# A nanobody against a bacterial Pleckstrin homology domain protein

The target is a Pleckstrin homology domain-containing protein from Bacillales, possibly a single domain of it: MNWIAVQPYYKINRVVDGIEQRTEEQRRKMYLYEDRIVTKYRVFPLGQVFDLSYRTIGGEGGFLYLHTQQGVYSYTVKEDPRTFIEAFKQL

The starting design is a 126-residue nanobody: QVQLVESGGGLVQPGGSLRLSCAASGFTNVFNDIDAVGWFRQAPGQGLEAVAAINVNIGITYYADSVKGRFTISRDNSKNTLYLQMNSLRAEDTAVYYCAAAMEFGMGGGSGYDYWGQGTLVTVSS

Here is the predicted structure of the unmutated complex.
Amino acid sequence: MNWIAVQPYYKINRVVDGIEQRTEEQRRKMYLYEDRIVTKYRVFPLGQVFDLSYRTIGGEGGFLYLHTQQGVYSYTVKEDPRTFIEAFKQL
Amino acid sequence: QVQLVESGGGLVQPGGSLRLSCAASGFTNVFNDIDAVGWFRQAPGQGLEAVAAINVNIGITYYADSVKGRFTISRDNSKNTLYLQMNSLRAEDTAVYYCAAAMEFGMGGGSGYDYWGQGTLVTVSS
């Protein structure tokens, strides 16, 4: 099955070990299909997705929000998500 | 597929202690992918209550007021295991205790947890 658009997103782990704190990071991909958005751990049928929005922090990176029937899902992004959002809105 | 298995429940006298364990499996290093993990309980005739939880992304731990100072949530990433240390147990702590996890935790709307264990019974009785 062919995806329409792809958006990288990042899993942030804040690891606390005694007095030490560090951040670990994994790169993941979110895929837009005609009928769904697929992440590593979730499938969002498009009938259950109300909107996509984003908030930048001084550049192209920031947070991509999926507004769904099950709640608001926040994804950390580094690559500008506007192309992904525009693709979603054209469906 | 993530699986959660609770253990450590049983019968204990008031004032006693128990440690609950929740083993997570399904793939290698599954605990590194968890966004949120916690313990819930359901007493007879009551709704489901959040007891304690860890939000891994922000490193914050939450406790219900009824258990603060008595219960401690912790995790061991090398063993893919979540713990609930329960001290100074009271009759009102009697419940089935559930472990729950989310790999991509959502806020608002419905439950944010996707994976649930089958539960372990804790009975606090003389």
């Amino acid at each position: 099955m062919n995806w329409i658009a792809v958006q990288p997103y990042y899993k942030i782990n804040r690891v606390v070990d005694g007095i030490e704190q560090r951040t670990e990071e994994q790169r993941r991909k979110m895929y837009l299909y005609e009928d769904r958005i697929v992440t590593k751990y979730r499938v969002f049928p498009l009938g259950q997705v109300f909107d996509l929005s984003y908030r930048t922090i001084g550049g192209e990176g920031g947070f991509l929000y999926l507004h769904t029937q099950q709640g608001v899902y926040s994804y950390t992004v580094k690559e500008d998500p506007r192309t992904f959002i525009e693709a979603f809105k054209q469906l | 597929q993530v699986q959660l298995v609770e253990s450590g429940g049983g019968l204990v006298q008031p004032g006693g202690s128990l440690r609950l364990s929740c083993a997570a499996s399904g793939f290698t290093n599954v605990f590194n992918d968890i966004d949120a993990v916690g313990w819930f309980r359901q007493a007879p005739g009551q709704g489901l209550e959040a007891v304690a939880a860890i939000n891994v992304n922000i490193g914050i731990t939450y406790y219900a007021d009824s258990v603060k100072g008595r219960f401690t949530i912790s995790r061991d990433n090398s063993k893919n295991t979540l713990y609930l240390q329960m001290n100074s147990l009271r009759a009102e702590d009697t419940a089935v205790y559930y472990c729950a996890a989310a790999m991509e935790f959502g806020m608002g709307g419905g439950s944010g947890y996707d994976y649930w264990g089958q539960g372990t019974l804790v009975t606090v009785s003389s």

Residues are numbered sequentially along each chain, not by an antibody scheme. All structures and binding outcomes here are predictions from a modelled interface, not measurements.

The nanobody sits against the target's strands and neighbouring loops. In CDR1, D33 forms salt bridges with target R28 and K40, D35 pairs with target K11, and F27 rests on target Y41. In CDR2, N57 hydrogen-bonds to target K11 and R14. In CDR3, M103 leans on target Y41, E104 lies among target Y9, T39 and Y75, M107 meets the backbone of target V72, and D114 pairs with target R42. This design is the first running best, and each mutant is built on the running best and compared with it.

1. F27G, I34L and E104Y together are predicted to weaken binding greatly. Glycine removes the ring that rests on target Y41, and tyrosine replaces a carboxylate that bonds to target Y9, R28, T39 and Y75. I34 only grazes the target. The mutant has no reliable pose, and the edits cannot be separated.

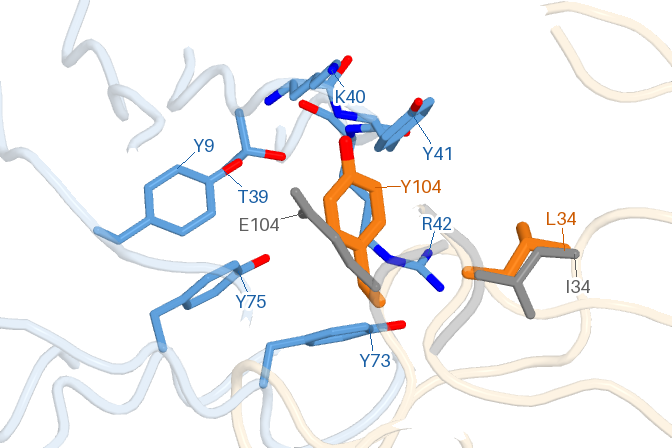
E104Y and I34L overlaid on the earlier pose near target Y9, Y41 and Y75, with old side chains gray, new ones orange and target residues blue. Throughout, dashed lines are the polar contacts of just the one model drawn; the text counts only contacts that most of the models share.

2. Combining V56I, G108R and D114Y is predicted to weaken binding. V56 and G108 make only marginal contact, so the clearest loss is the acid that pairs with target R42. Without a dependable pose, any of the three may contribute.

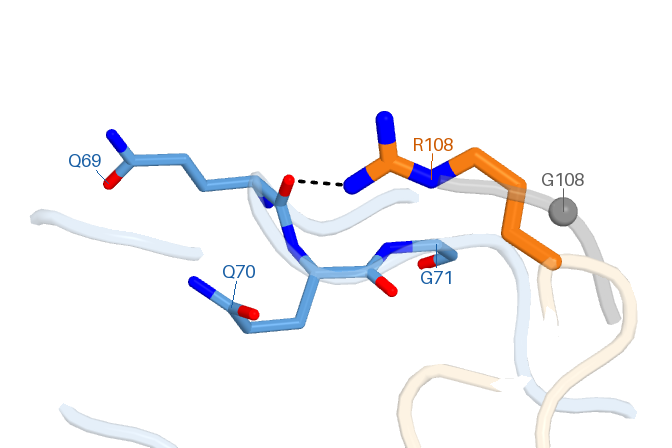
G108R beside target Q69, Q70 and G71.

3. D114Y alone is also predicted to weaken binding. Tyrosine cannot form aspartate's salt bridge with target R42, a likely reason, although its own placement is uncertain. This edit could account for the previous result.

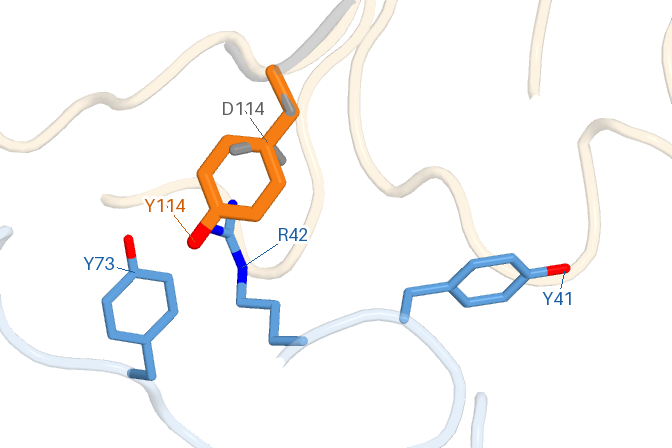
D114Y overlaid on the earlier pose, with target Y41, R42 and Y73.

4. With V56G and N57I, predicted binding is about the same. N57's hydrogen bonds to target K11 and R14 disappear, while binder G112 gains a backbone hydrogen bond to target R42. The old bonds may matter little, or the new one may compensate. The edits are not kept.

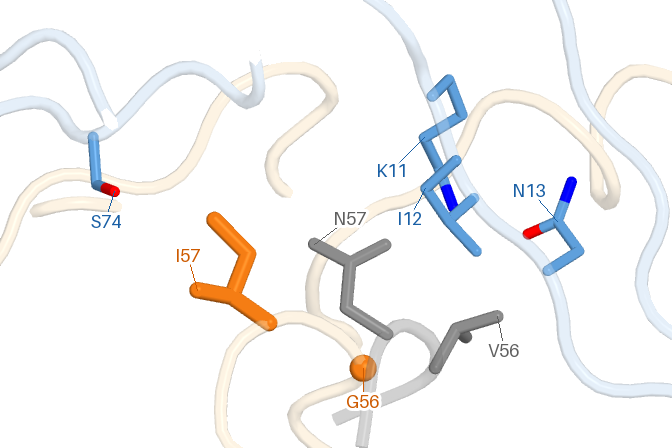
N57I and V56G near target K11, I12 and N13.

5. The pair D35W and G109H is predicted to weaken binding sharply. A bulky, neutral ring replaces the acid paired with target K11, whereas G109 only brushes target Q70. The lost salt bridge is a plausible cause, but the edits come together and no trustworthy pose emerges.

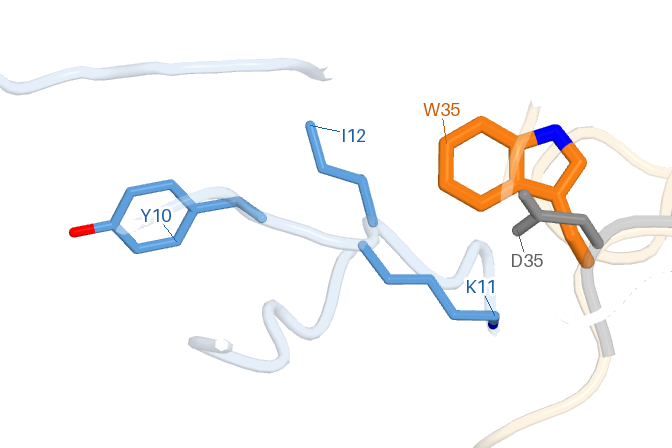
D35W with target Y10, K11 and I12.

6. M107I, D114G and Y115N are predicted to weaken binding. In the running best, M107 bonds backbone to backbone with target V72, and Y115 has no stable contact. The new contacts are uncertain, but glycine cannot keep the salt bridge to target R42, which echoes mutant 3.

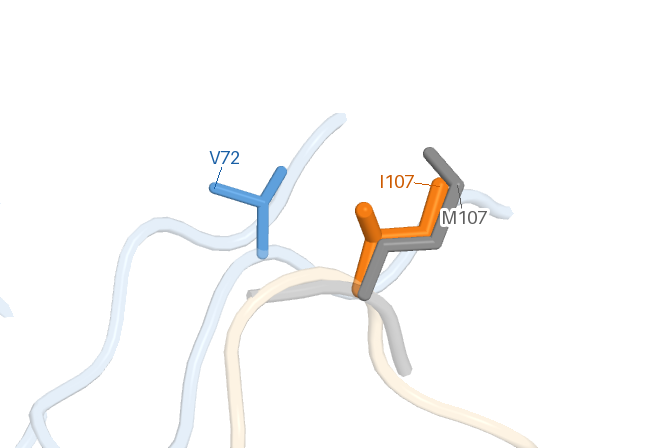
M107I next to target V72.

7. On its own, E104G is predicted to weaken binding severely. Glutamate hydrogen-bonds to target Y9, T39 and Y75, pairs with target R28, and lies against target Y41 and R42. Glycine has no side chain to do this work and yields no reliable pose, suggesting that E104 is an anchor.

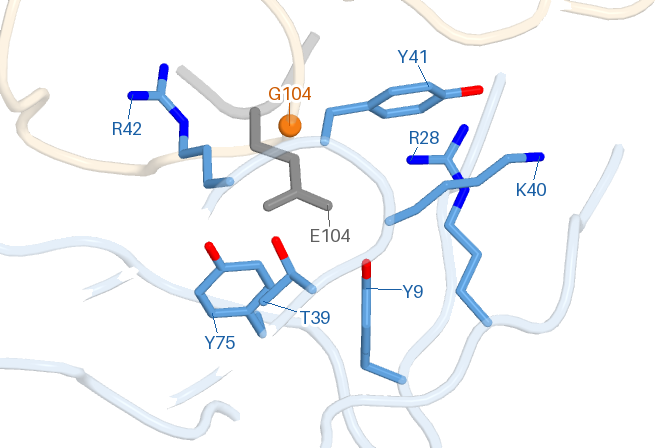
E104G among target Y9, R28, T39, Y41 and Y75.

8. G106F is predicted to weaken binding. The ring settles against target Q70, G71 and Y73, where glycine makes little contact, but the pose shifts. Despite other new contacts, binder E104 loses its salt bridge to target R28 and its backbone hydrogen bond to target R42. Making room for the ring may cost more than it returns.

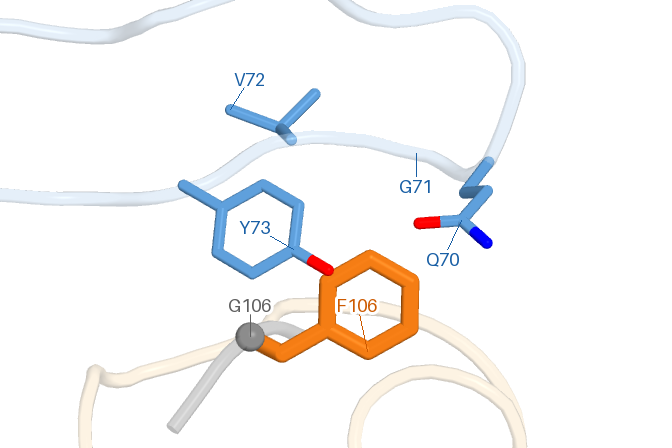
G106F with target Q70, G71, V72 and Y73.

9. The mutant carrying D33A, V56Y and G109N is predicted to weaken binding. Alanine cannot reproduce D33's salt bridges to target R28 and K40 or its hydrogen bonds to target Q26 and Y41. The other two positions are peripheral, but with the pose unresolved they cannot be cleared.

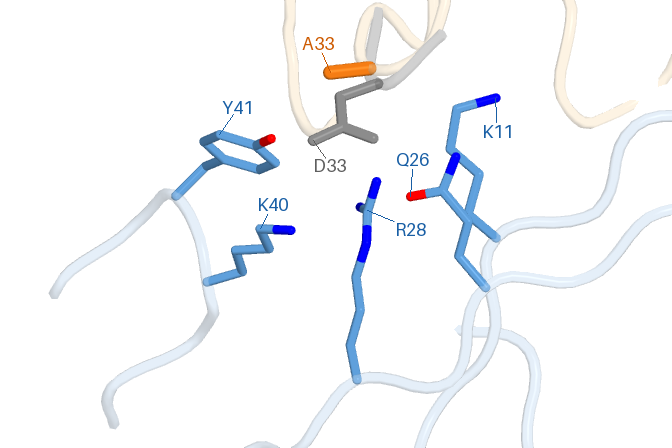
D33A near target Q26, R28, K40 and Y41.

10. V56M is predicted to strengthen binding and gives the new running best. Valine skims target K11, N13 and R14, and methionine makes no consistent contact, so the contacts do not explain the gain.

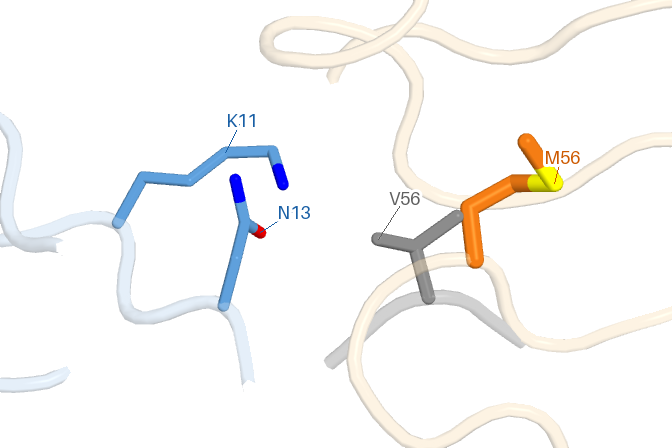
V56M near target K11 and N13.

11. Together, F27D, E104N and D114E are predicted to weaken binding greatly. F27 now only grazes target Y41, and glutamate keeps the charge at 114. Asparagine at 104 is shorter and neutral, so it probably cannot sustain the bonds to target Y9, T39 and Y75. No firm pose confirms this, and no edit is isolated.

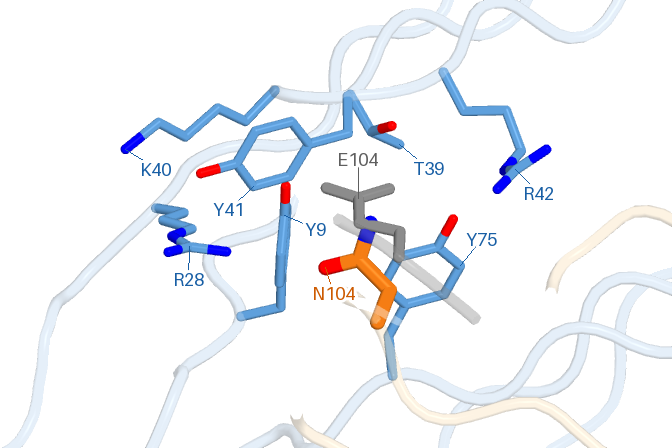
E104N among target Y9, R28, T39 and Y75.

12. E104Q is predicted to weaken binding by a wide margin. Glutamine still lies against target R42 and Y75 and reaches the backbone of target S74, but the hydrogen bonds to target Y9, T39 and Y75 and the salt bridge to target R28 vanish. Since size hardly changes, the site appears to need the carboxylate, whose two oxygens both accept hydrogen bonds.

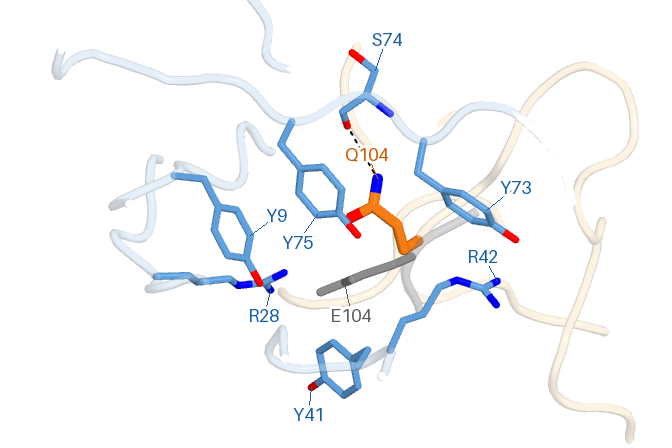
E104Q with target Y9, R42, Y73, S74 and Y75.

13. The edit N32I is predicted to weaken binding. Backbone hydrogen bonds to target K11, N13 and Q26 give way to glancing contact, and binder D35 loses its salt bridge with target K11. Branched isoleucine may favor a different CDR1 shape, which would explain how a side chain edit disturbs backbone bonds.

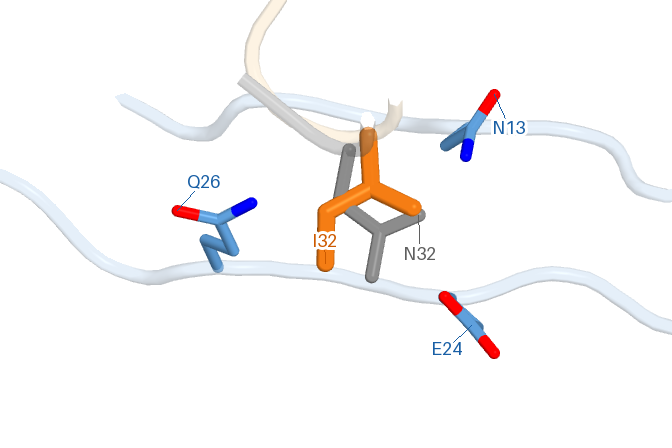
N32I near target N13, E24 and Q26.

14. D33E with G112R is predicted to strengthen binding, and both are carried forward. E33 keeps aspartate's partners, and R112, like glycine, hardly meets target R42. Elsewhere, binder M56 and R75 gain hydrogen bonds to the backbone of target R14, and binder N57 settles on target I12. Binder E104 loses its salt bridge to target R28 and its packing against target Y75. Neither edit's own contacts explain the gain.

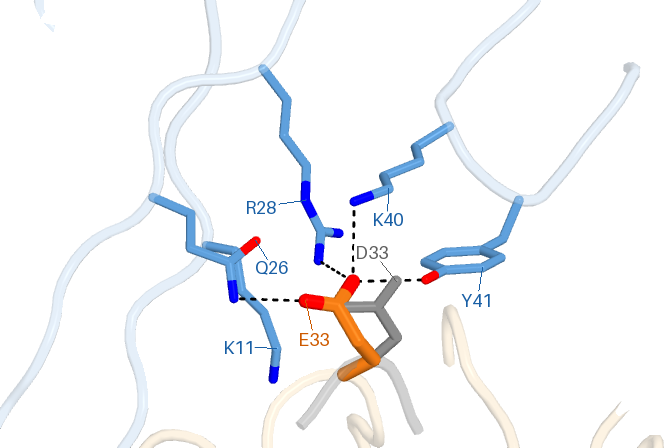
D33E with target Q26, R28, K40 and Y41.

15. D35N is predicted to weaken binding. The salt bridge to target K11 is gone, and the nanobody adopts a different pose, with N35 just brushing target F63. Asparagine is close to aspartate in shape, so the charge probably helps to position the binder.

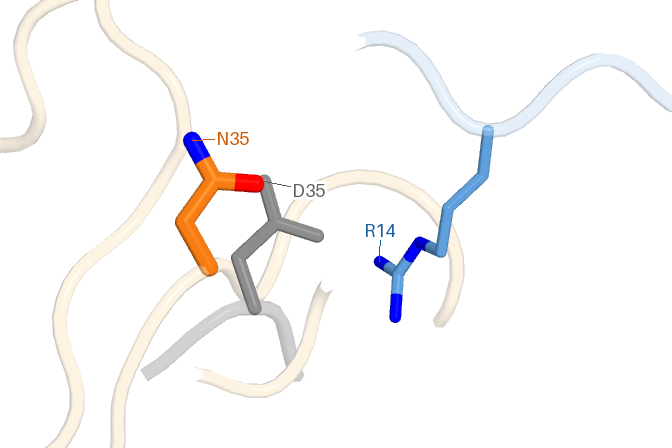
D35N near target R14, with the old binder overlaid on the new pose.

16. E33D, I34F and M107W are predicted to strengthen binding, and all three are kept. The restored D33 has the same partners as E33, while F34 and W107 preserve backbone hydrogen bonds to target K11 and V72, respectively. These unchanged contacts neither explain the gain nor single out an edit.

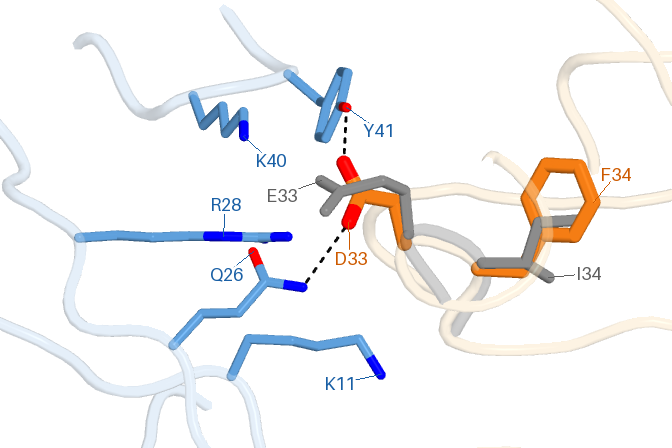
E33D and I34F near target K11, Q26, R28, K40 and Y41.

The best design overall is mutant 16: QVQLVESGGGLVQPGGSLRLSCAASGFTNVFNDFDAVGWFRQAPGQGLEAVAAINMNIGITYYADSVKGRFTISRDNSKNTLYLQMNSLRAEDTAVYYCAAAMEFGWGGGSRYDYWGQGTLVTVSS

It differs from the start by I34F, V56M, M107W and G112R, which together are predicted to strengthen binding greatly. Its confidently modelled interface includes framework residues R75 to S78, lying along target R14 to G18.

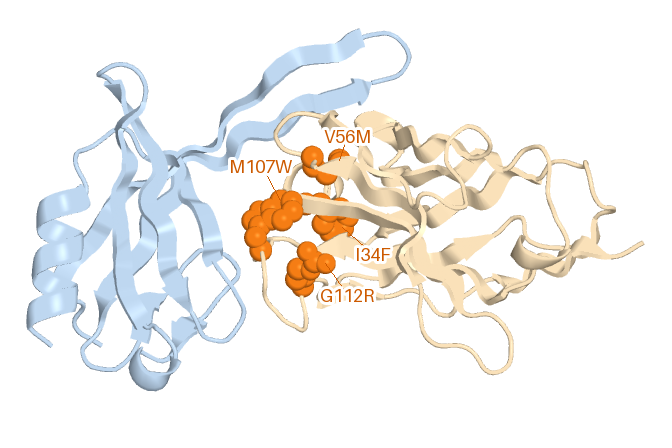
The final complex, with the target pale blue, the binder pale orange and side chains that differ from the start as orange spheres.

The predictions favor a binder that offers acids to this target's basic and hydroxyl-bearing residues. Glutamate at binder position 104 has the strongest support: even glutamine is a poor substitute, and its hydrogen bonds to target Y9, T39 and Y75 persist in the best design while its salt bridge does not. Aspartate is favored at 35, facing target K11, and at 114, facing target R42. Either acid at 33 reaches target R28 and K40.

Around these, the predictions favor asparagine at 32 and methionine at 56, and they accommodate aromatic residues at 34 and 107, where the backbone does the bonding. They argue against neutralizing the acids, putting isoleucine at 32, or replacing glycine 106 with a bulky ring.